The target is the response regulator receiver protein from Opitutus terrae.

Target sequence: MKPAQPAPAAETQKSAVLLIDDEKPLLDVFTTALEPFYEVTTATSAREAEFILHKKAFKVVVADHLMPGGNGMNFLVRAREEYPHMQRILVTGYMKPEMLMRSVNEAALFRYLLKPVSLPELLKVIQEAVKVHDTAAAATR

Starting minibinder sequence: MSEEELKKLYREIVEKMIKIYEKLKRKNKDAKEYQYAFEKYAKESKKSPDSGKITILFVILMSIAQENNDDFREEIRELYREFQEIEERKQ

Predicted structure:
């Protein structure tokens, strides 16, 4: 008899995703769309996100660029240094040329998404990011 | 700007989103779940508009436009930029 039960393992084996945005209604909509597939944690500031990251590992982080108390791009640049395997996604209302250069050269973003973000696109991008994370993790072991 | 002026501008944004939605609805028959959500929240937003409700409407509307219809996606982004300008002015 195999004691393993795949359905309950989804709760404990769901890929962990961190969402950072100061717009609570947006976080609620994203969380509702993602929770069937992912273990979702939310933060409303870069500071809160930093506390969370010290306590728990995530495969993917999705950060809004404009946040109180911190710039989302700057947060993701630091996250690259401290959590190099965590895939970084930036959400922004506008992407200036200087930010585009930083997204590649400093943050090594997996992707950026322009607001307003469609839910199907968000789901697809996160799924792709998790695959990249899992493939990279397997290669380094 | 006054609260009354802000609500008027928000309602104009909602009305423009509804116009885009009606064009999308005729072309995108597979997004029924999002269509129901849009109609419900658009009705609420017309009665009592606020920044959060309009943000949610944009996410729903862009979700309806997902099948690579570039004309509608860019039209939605242009309207979103208009909404961002309103948000900047209220500060």

Every structure described here, and every gain, loss or lack of change, is a computational estimate rather than a measurement.

The first variant makes the substitutions Y34F, I56Y and F58L in the binder. Y34, on helix 2, rests against target L119 and P120, while on helix 3, I56 meets target P25 and V29 and F58 meets target P116. The variant ranks worse, so the starting sequence remains the working design. F34 and L58 keep the same partners, but Y56 loses target P25, which suggests that a large ring fits awkwardly there.

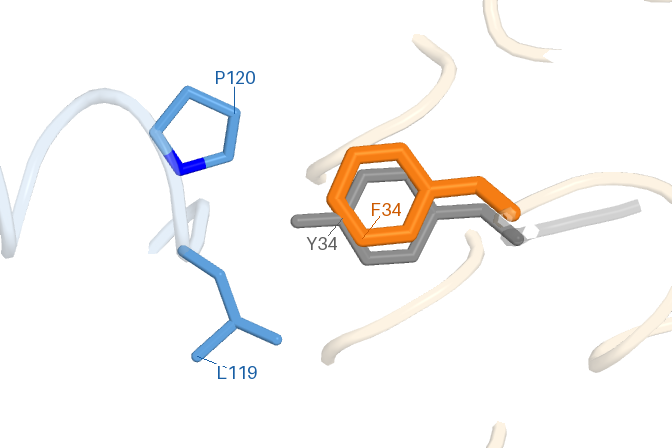
Y34F beside target L119 and P120, with the old side chain in gray, the new one in orange and target residues in blue. Throughout, dashed lines are the polar contacts of just the one model drawn; the text follows the consensus of the predictions, so the two can differ.

The next variant combines D50S, in a loop, with K53Y and T55S on helix 3. Of the old residues, only T55 has a steady partner, target L26. This variant outperforms the start in silico and becomes the working design. S55 hydrogen-bonds to target E23, and binder I56 now reaches L26. Dropping threonine's methyl group may free the hydroxyl to face the carboxylate, though the other substitutions could contribute.

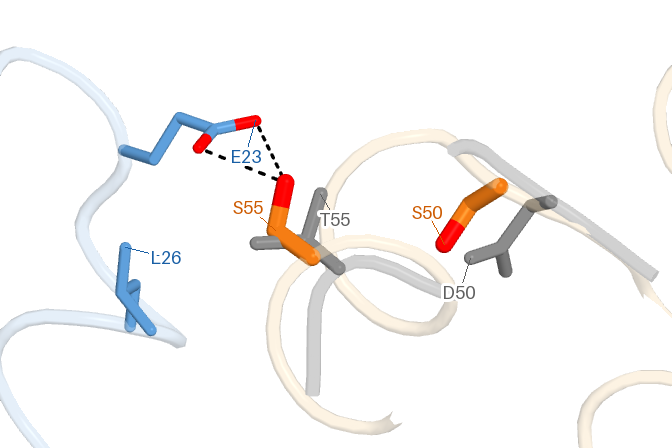
T55S and D50S with target E23 and L26.

S55F and S63L replace two serines on helix 3. S55 bonds to target E23, while S63 lies against target S118 and bonds to the backbone of L119. The pair is predicted to impair binding severely and is dropped. No reliable bound arrangement emerges, plausibly because the larger, nonpolar side chains can make neither hydrogen bond.

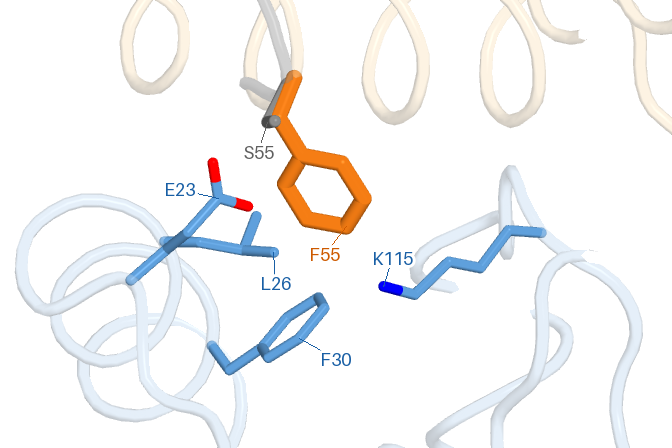
S55F laid onto the earlier design's pose, with target E23, L26, F30 and K115.

I56D, F58E and Y80F come next. I56 covers target P25, L26 and V29, F58 sits on target P116, and Y80, on helix 4, meets target K115 and P116. The variant ranks far worse, and its position on the target is uncertain. A likely cause is the cost of burying two carboxylates against nonpolar surface, although loss of the tyrosine hydroxyl may also matter.

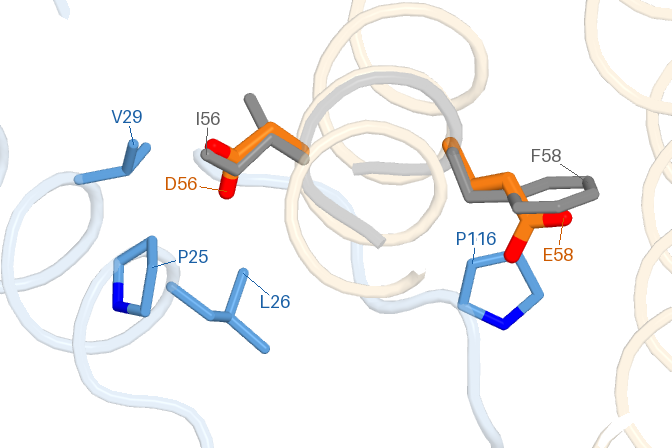
I56D and F58E superimposed on the earlier pose, with target P25, L26, V29 and P116.

Another variant carries Y34I, M62L and R77H. In the working design, Y34 only grazes target L119 and P120, M62 on helix 3 lies against target P116 and S118, and R77 on helix 4 brushes P116. The variant underperforms by a wide margin in silico. L62 keeps methionine's partners and adds target V117, H77 settles against P116, and I34 still grazes L119, so the contacts do not explain the drop.

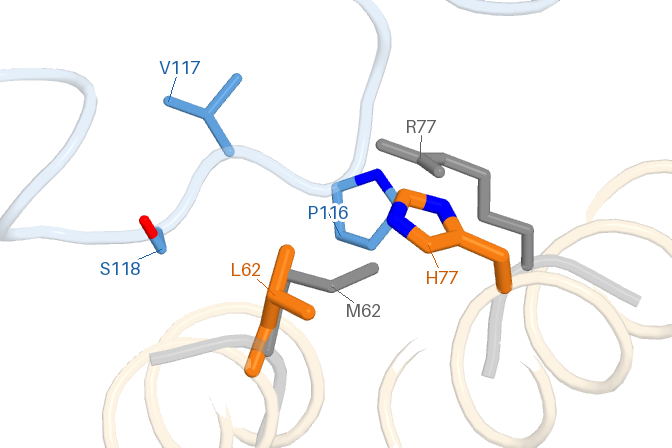
M62L and R77H with target P116, V117 and S118.

A37G, F58Y and R77I alter a helix 2 alanine with no steady target partner, the ring resting on target P116, and the arginine that skims the same proline. Together they are predicted to diminish binding sharply. Y58 and I77 make only faint contact with P116. The added hydroxyl may unseat the ring, and glycine may destabilize its helix.

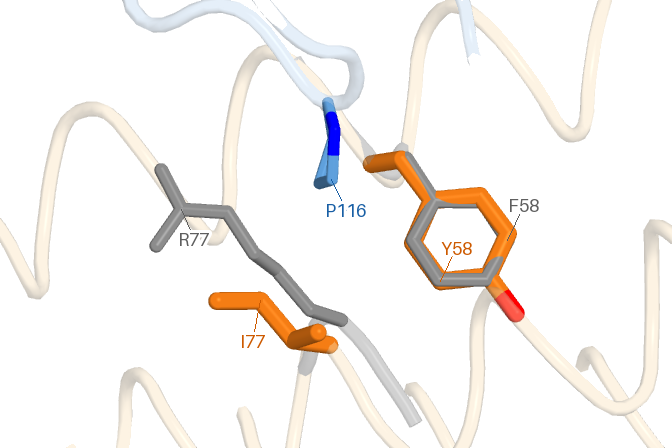
F58Y and R77I around target P116.

A37L on helix 2 is tried with D70E and F83L on helix 4. None of the old residues touches the target consistently. The variant ranks better, and all three substitutions enter the working design. The new residues also lack steady partners, so direct contact offers no explanation. Glutamate and leucine generally favor helices more than aspartate and phenylalanine do, which might steady helix 4.

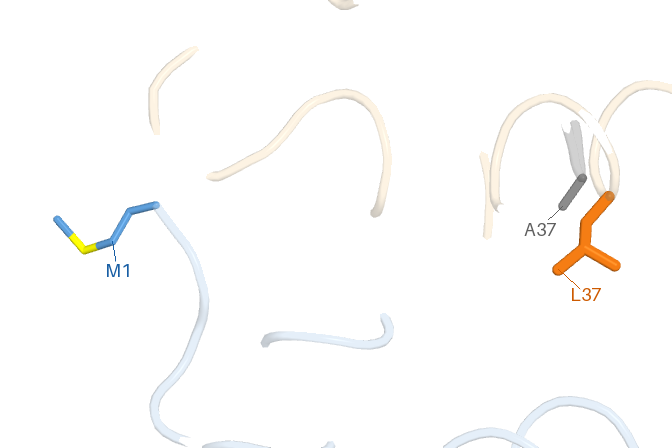
A37L, with target M1 drawn.

S55A, F58L and E67M change the serine bonded to target E23, the ring on target P116 and a loop residue without a steady partner. In silico, the result greatly underperforms the working design. L58 still meets P116 and M67 reaches target P120, but A55 merely brushes target L26. Binder S51 and the G52 backbone also lose their hydrogen bonds to E23, as does binder Q84 to the backbone of target G93. New contacts, including a bond from binder Q66 to target S118, apparently cannot compensate.

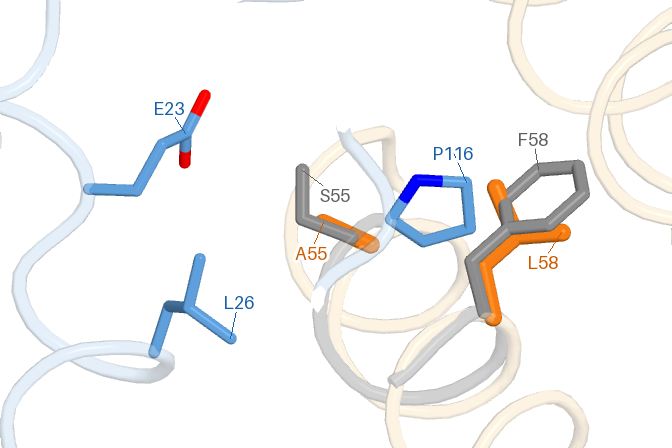
S55A and F58L with target E23, L26 and P116.

G52N, I56W and S63K all fall on helix 3. The G52 backbone bonds to target E23, I56 covers target P25, L26 and V29, and S63 bonds to the backbone of target L119. The combination is predicted to impair binding greatly, and no dependable complex is modelled. Each replacement is larger than the original, so crowding may keep the helix from seating.

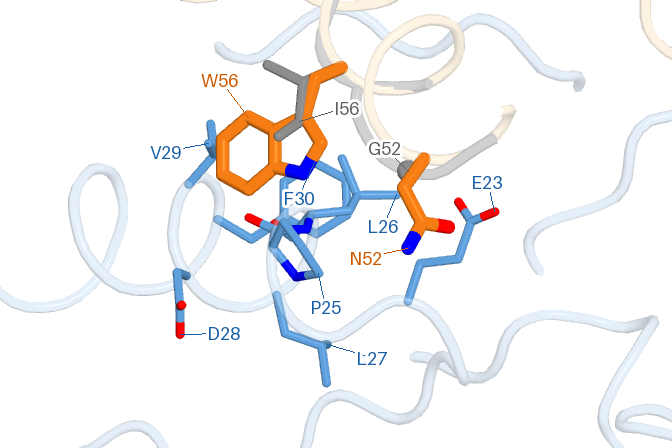
I56W and G52N laid onto the earlier pose, with target E23 and P25 through F30.

Y41V, S55W and I56M replace a helix 2 tyrosine touching target V29, the serine bonded to target E23, and the isoleucine over target P25, L26 and V29. This variant ranks far worse and cannot be placed on the target with confidence. Tryptophan probably cannot fit where the small serine reaches E23, though its effect is not isolated.

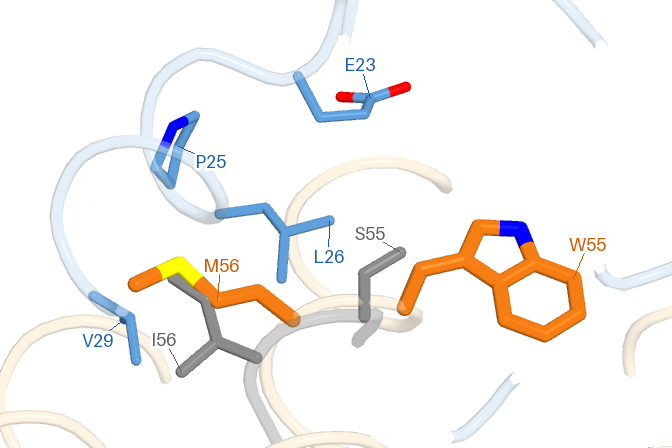
I56M and S55W with target E23, P25, L26 and V29.

I56L and M62Y act on separate patches, with I56 on target P25, L26 and V29 and M62 on target P116 and S118. The pair is predicted to diminish binding substantially. The binder shifts, putting L56 against target V104 and Y112, and Y62 against target G93 and L114. Binder S51 and G52 lose their bonds to target E23, and F58 leaves P116. The new shapes seem poorly matched to the original site.

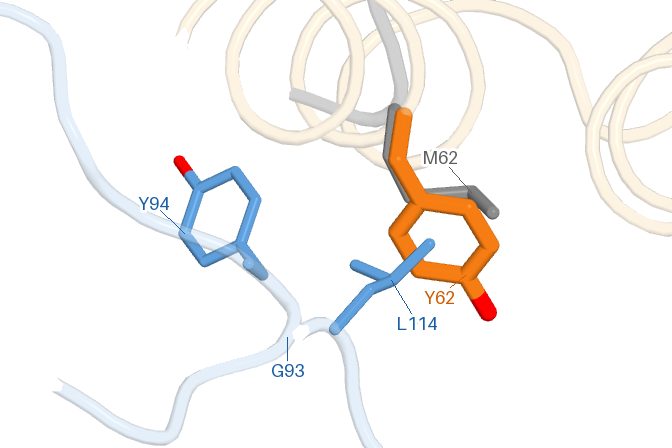
M62Y with target G93, Y94 and L114, the old binder laid onto the new pose.

K29P changes a loop residue with no steady target contact, while I56A trims the side chain lying over target P25, L26 and V29. The variant is predicted to improve binding, and both substitutions are carried forward. A56 touches only P25 and the G52 backbone bond to target E23 is lost, but binder Y41 and Y53 now meet P25 and binder V59 meets L26. Alanine may let its neighbors close in. P29 gains no steady partner, yet could help by stiffening its loop.

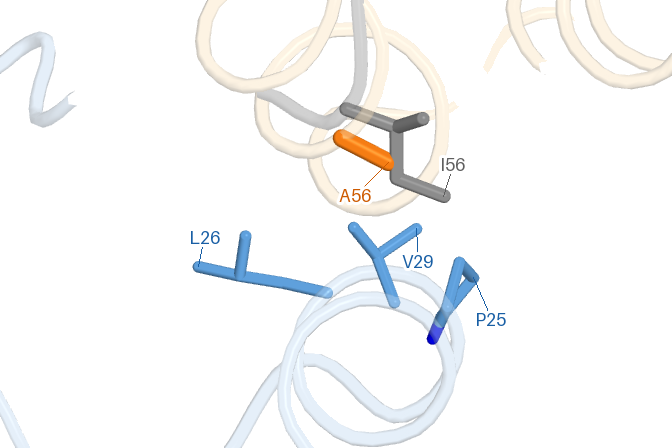
I56A beside target P25, L26 and V29.

K7L on helix 1 and A31I in a loop replace residues without regular target partners. The variant ranks about the same, and the working design is retained. Neither new side chain engages the target, which fits the neutral result. Elsewhere, binder E67 gains target P120 while binder M62 loses target V117.

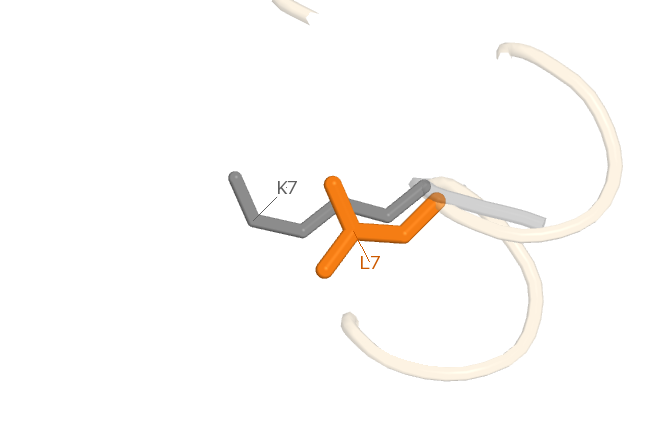
K7L, with no target residue near enough to draw.

Y41M, S51R and S63I remove the ring on target P25 and V29, a serine bonded to target E23, and the serine bonded to the backbone of target L119. The variant underperforms heavily in silico, with no trustworthy placement. Arginine could in principle pair with E23, but may be too long for this position, and the isoleucine side chain cannot hydrogen-bond.

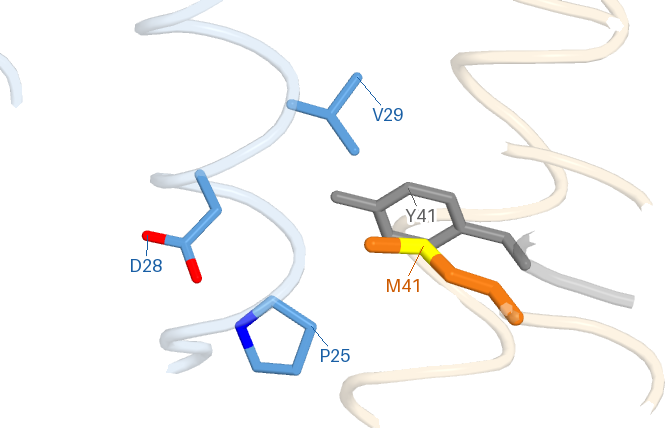
Y41M with target P25, D28 and V29.

L37M, S51G and S63K alter a leucine that skims target V29 and the same serines, bonded to target E23 and L119. This set ranks far worse. M37 meets target V29 and T32, and K63 lies against L119 without the hydrogen bond. G51 has no steady partner, binder S55 lets go of E23, and binder M62 leaves target P116. Added contacts again seem a poor exchange for the serine bonds.

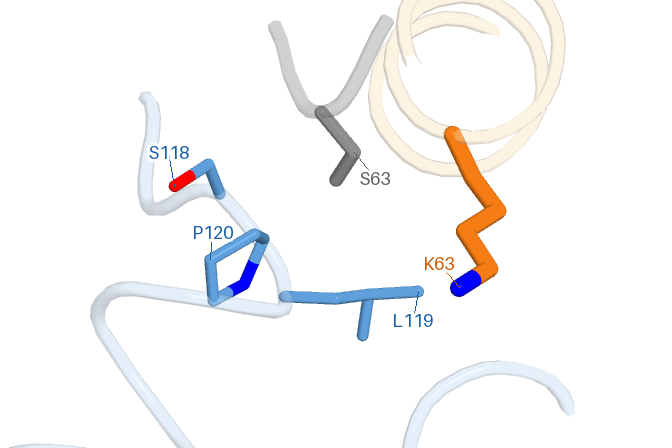
S63K beside target S118, L119 and P120.

A56L enlarges the alanine on target P25, and R77S shortens the arginine at the edge of target P116. The substitutions are predicted to impair binding markedly. S77 still grazes P116, while L56 meets target V29 in place of P25. Binder Y41 loses both P25 and V29, and binder I60 loses V29, suggesting that leucine takes up room its neighbors need.

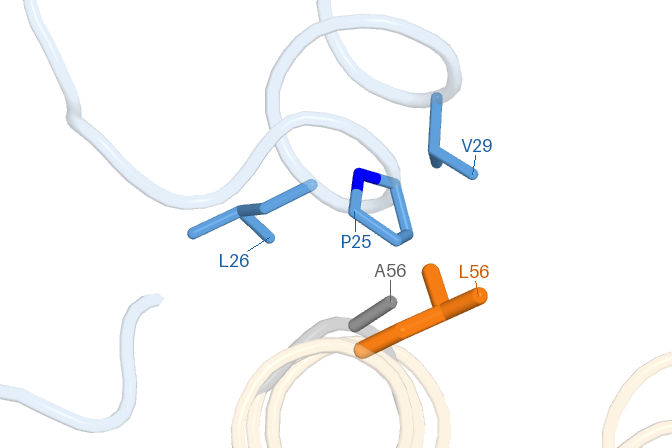
A56L with target P25, L26 and V29.

M17L, F58L and E88A change the ring on target P116 along with residues on helices 1 and 4 that have no steady partners. Predicted binding is essentially unchanged, and the substitutions are not kept. L58 touches P116 only lightly, and binder Y80 gains contact with target G93 as binder Q84 loses its bond there. The ring thus appears dispensable in this setting, so the earlier losses involving F58L may owe more to its companions.

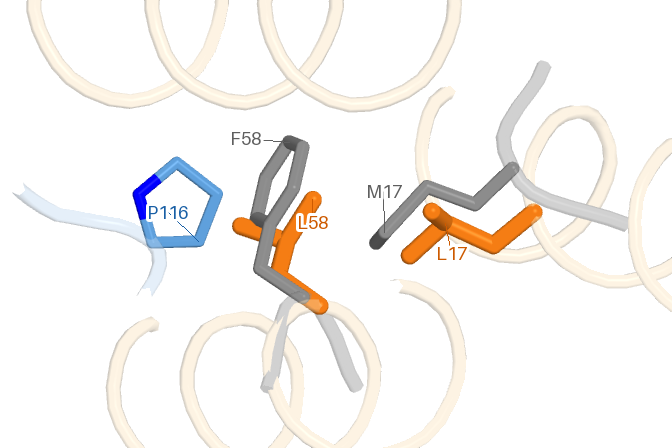
F58L and M17L, with target P116 drawn.

A56G, F58Y and Y80I replace the methyl group on target P25, the phenyl ring on target P116, and the tyrosine across target K115 and P116. The variant ranks far worse than the working design, and its bound arrangement is unresolved. Glycine may loosen helix 3 while removing a useful contact, and the other substitutions may spoil the fit around P116.

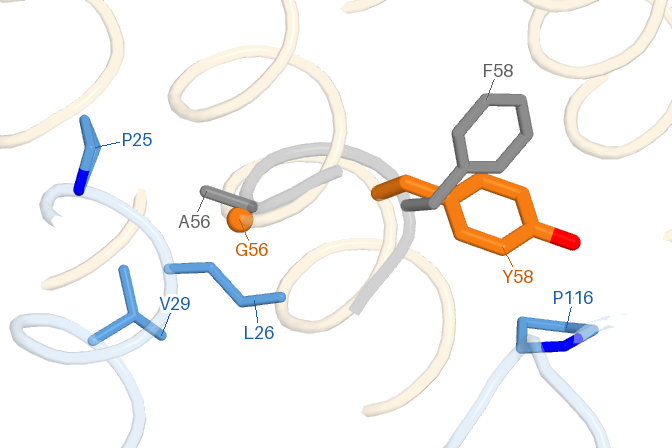
A56G and F58Y with target P25, L26, V29 and P116.

Y41I and M62W replace the tyrosine on target P25 and V29 and the methionine along target P116, V117 and S118. The variant underperforms in silico and is set aside. W62 keeps those partners and adds a hydrogen bond to the P116 backbone, but binder F58 loses P116 and I41 only skims V29. The lost packing may outweigh the new bond.

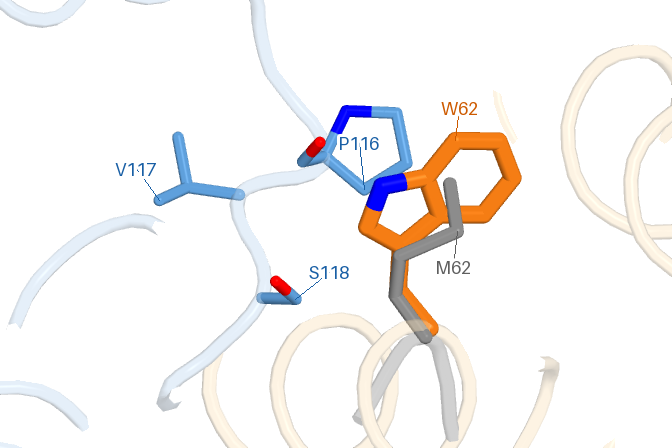
M62W against target P116, V117 and S118.

The best design overall carries K29P, A37L, D50S, K53Y, T55S, I56A, D70E and F83L. It ranks far better than the start, and its interface is predicted with confidence.

Final sequence: MSEEELKKLYREIVEKMIKIYEKLKRKNPDAKEYQYLFEKYAKESKKSPSSGYISALFVILMSIAQENNEDFREEIRELYRELQEIEERKQ

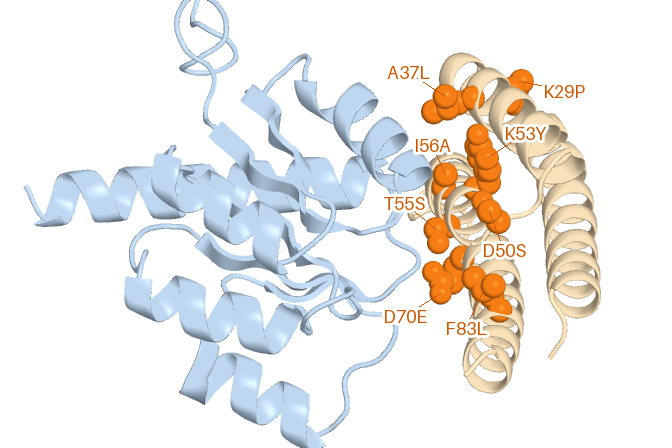
The whole final complex, with the target pale blue, the binder pale orange and side chains that differ from the start as orange spheres.

The predictions favor a binder whose helix 3 spans two largely nonpolar target patches, held by short hydrogen-bonding side chains. Serines at binder positions 51 and 55 engage target E23, and a serine at 63 engages the backbone of target L119. At the target patch formed by P25, L26, V29 and F30, the favored arrangement is a small alanine at binder position 56, surrounded by the rings of Y41 and Y53 and the aliphatic V59 and I60. Along the target stretch from K115 to L119, it is a nonpolar residue at binder position 58, a flexible methionine at 62 and tyrosines at 34 and 80, with binder Q84 bonding to the backbone of target G93.

Because the substitutions come in groups, warnings about single positions remain inferences. The predictions argue against replacing the three interface serines, placing anything bulky or a glycine at 56, putting acidic residues at 56 or 58, and adding a hydroxyl to F58. Every variant that replaces binder Y34, Y41, M62, R77 or Y80 also ranks worse. Positions without direct contacts are worth varying, while extra contacts that displace the serine bonds or neighboring side chains are disfavored.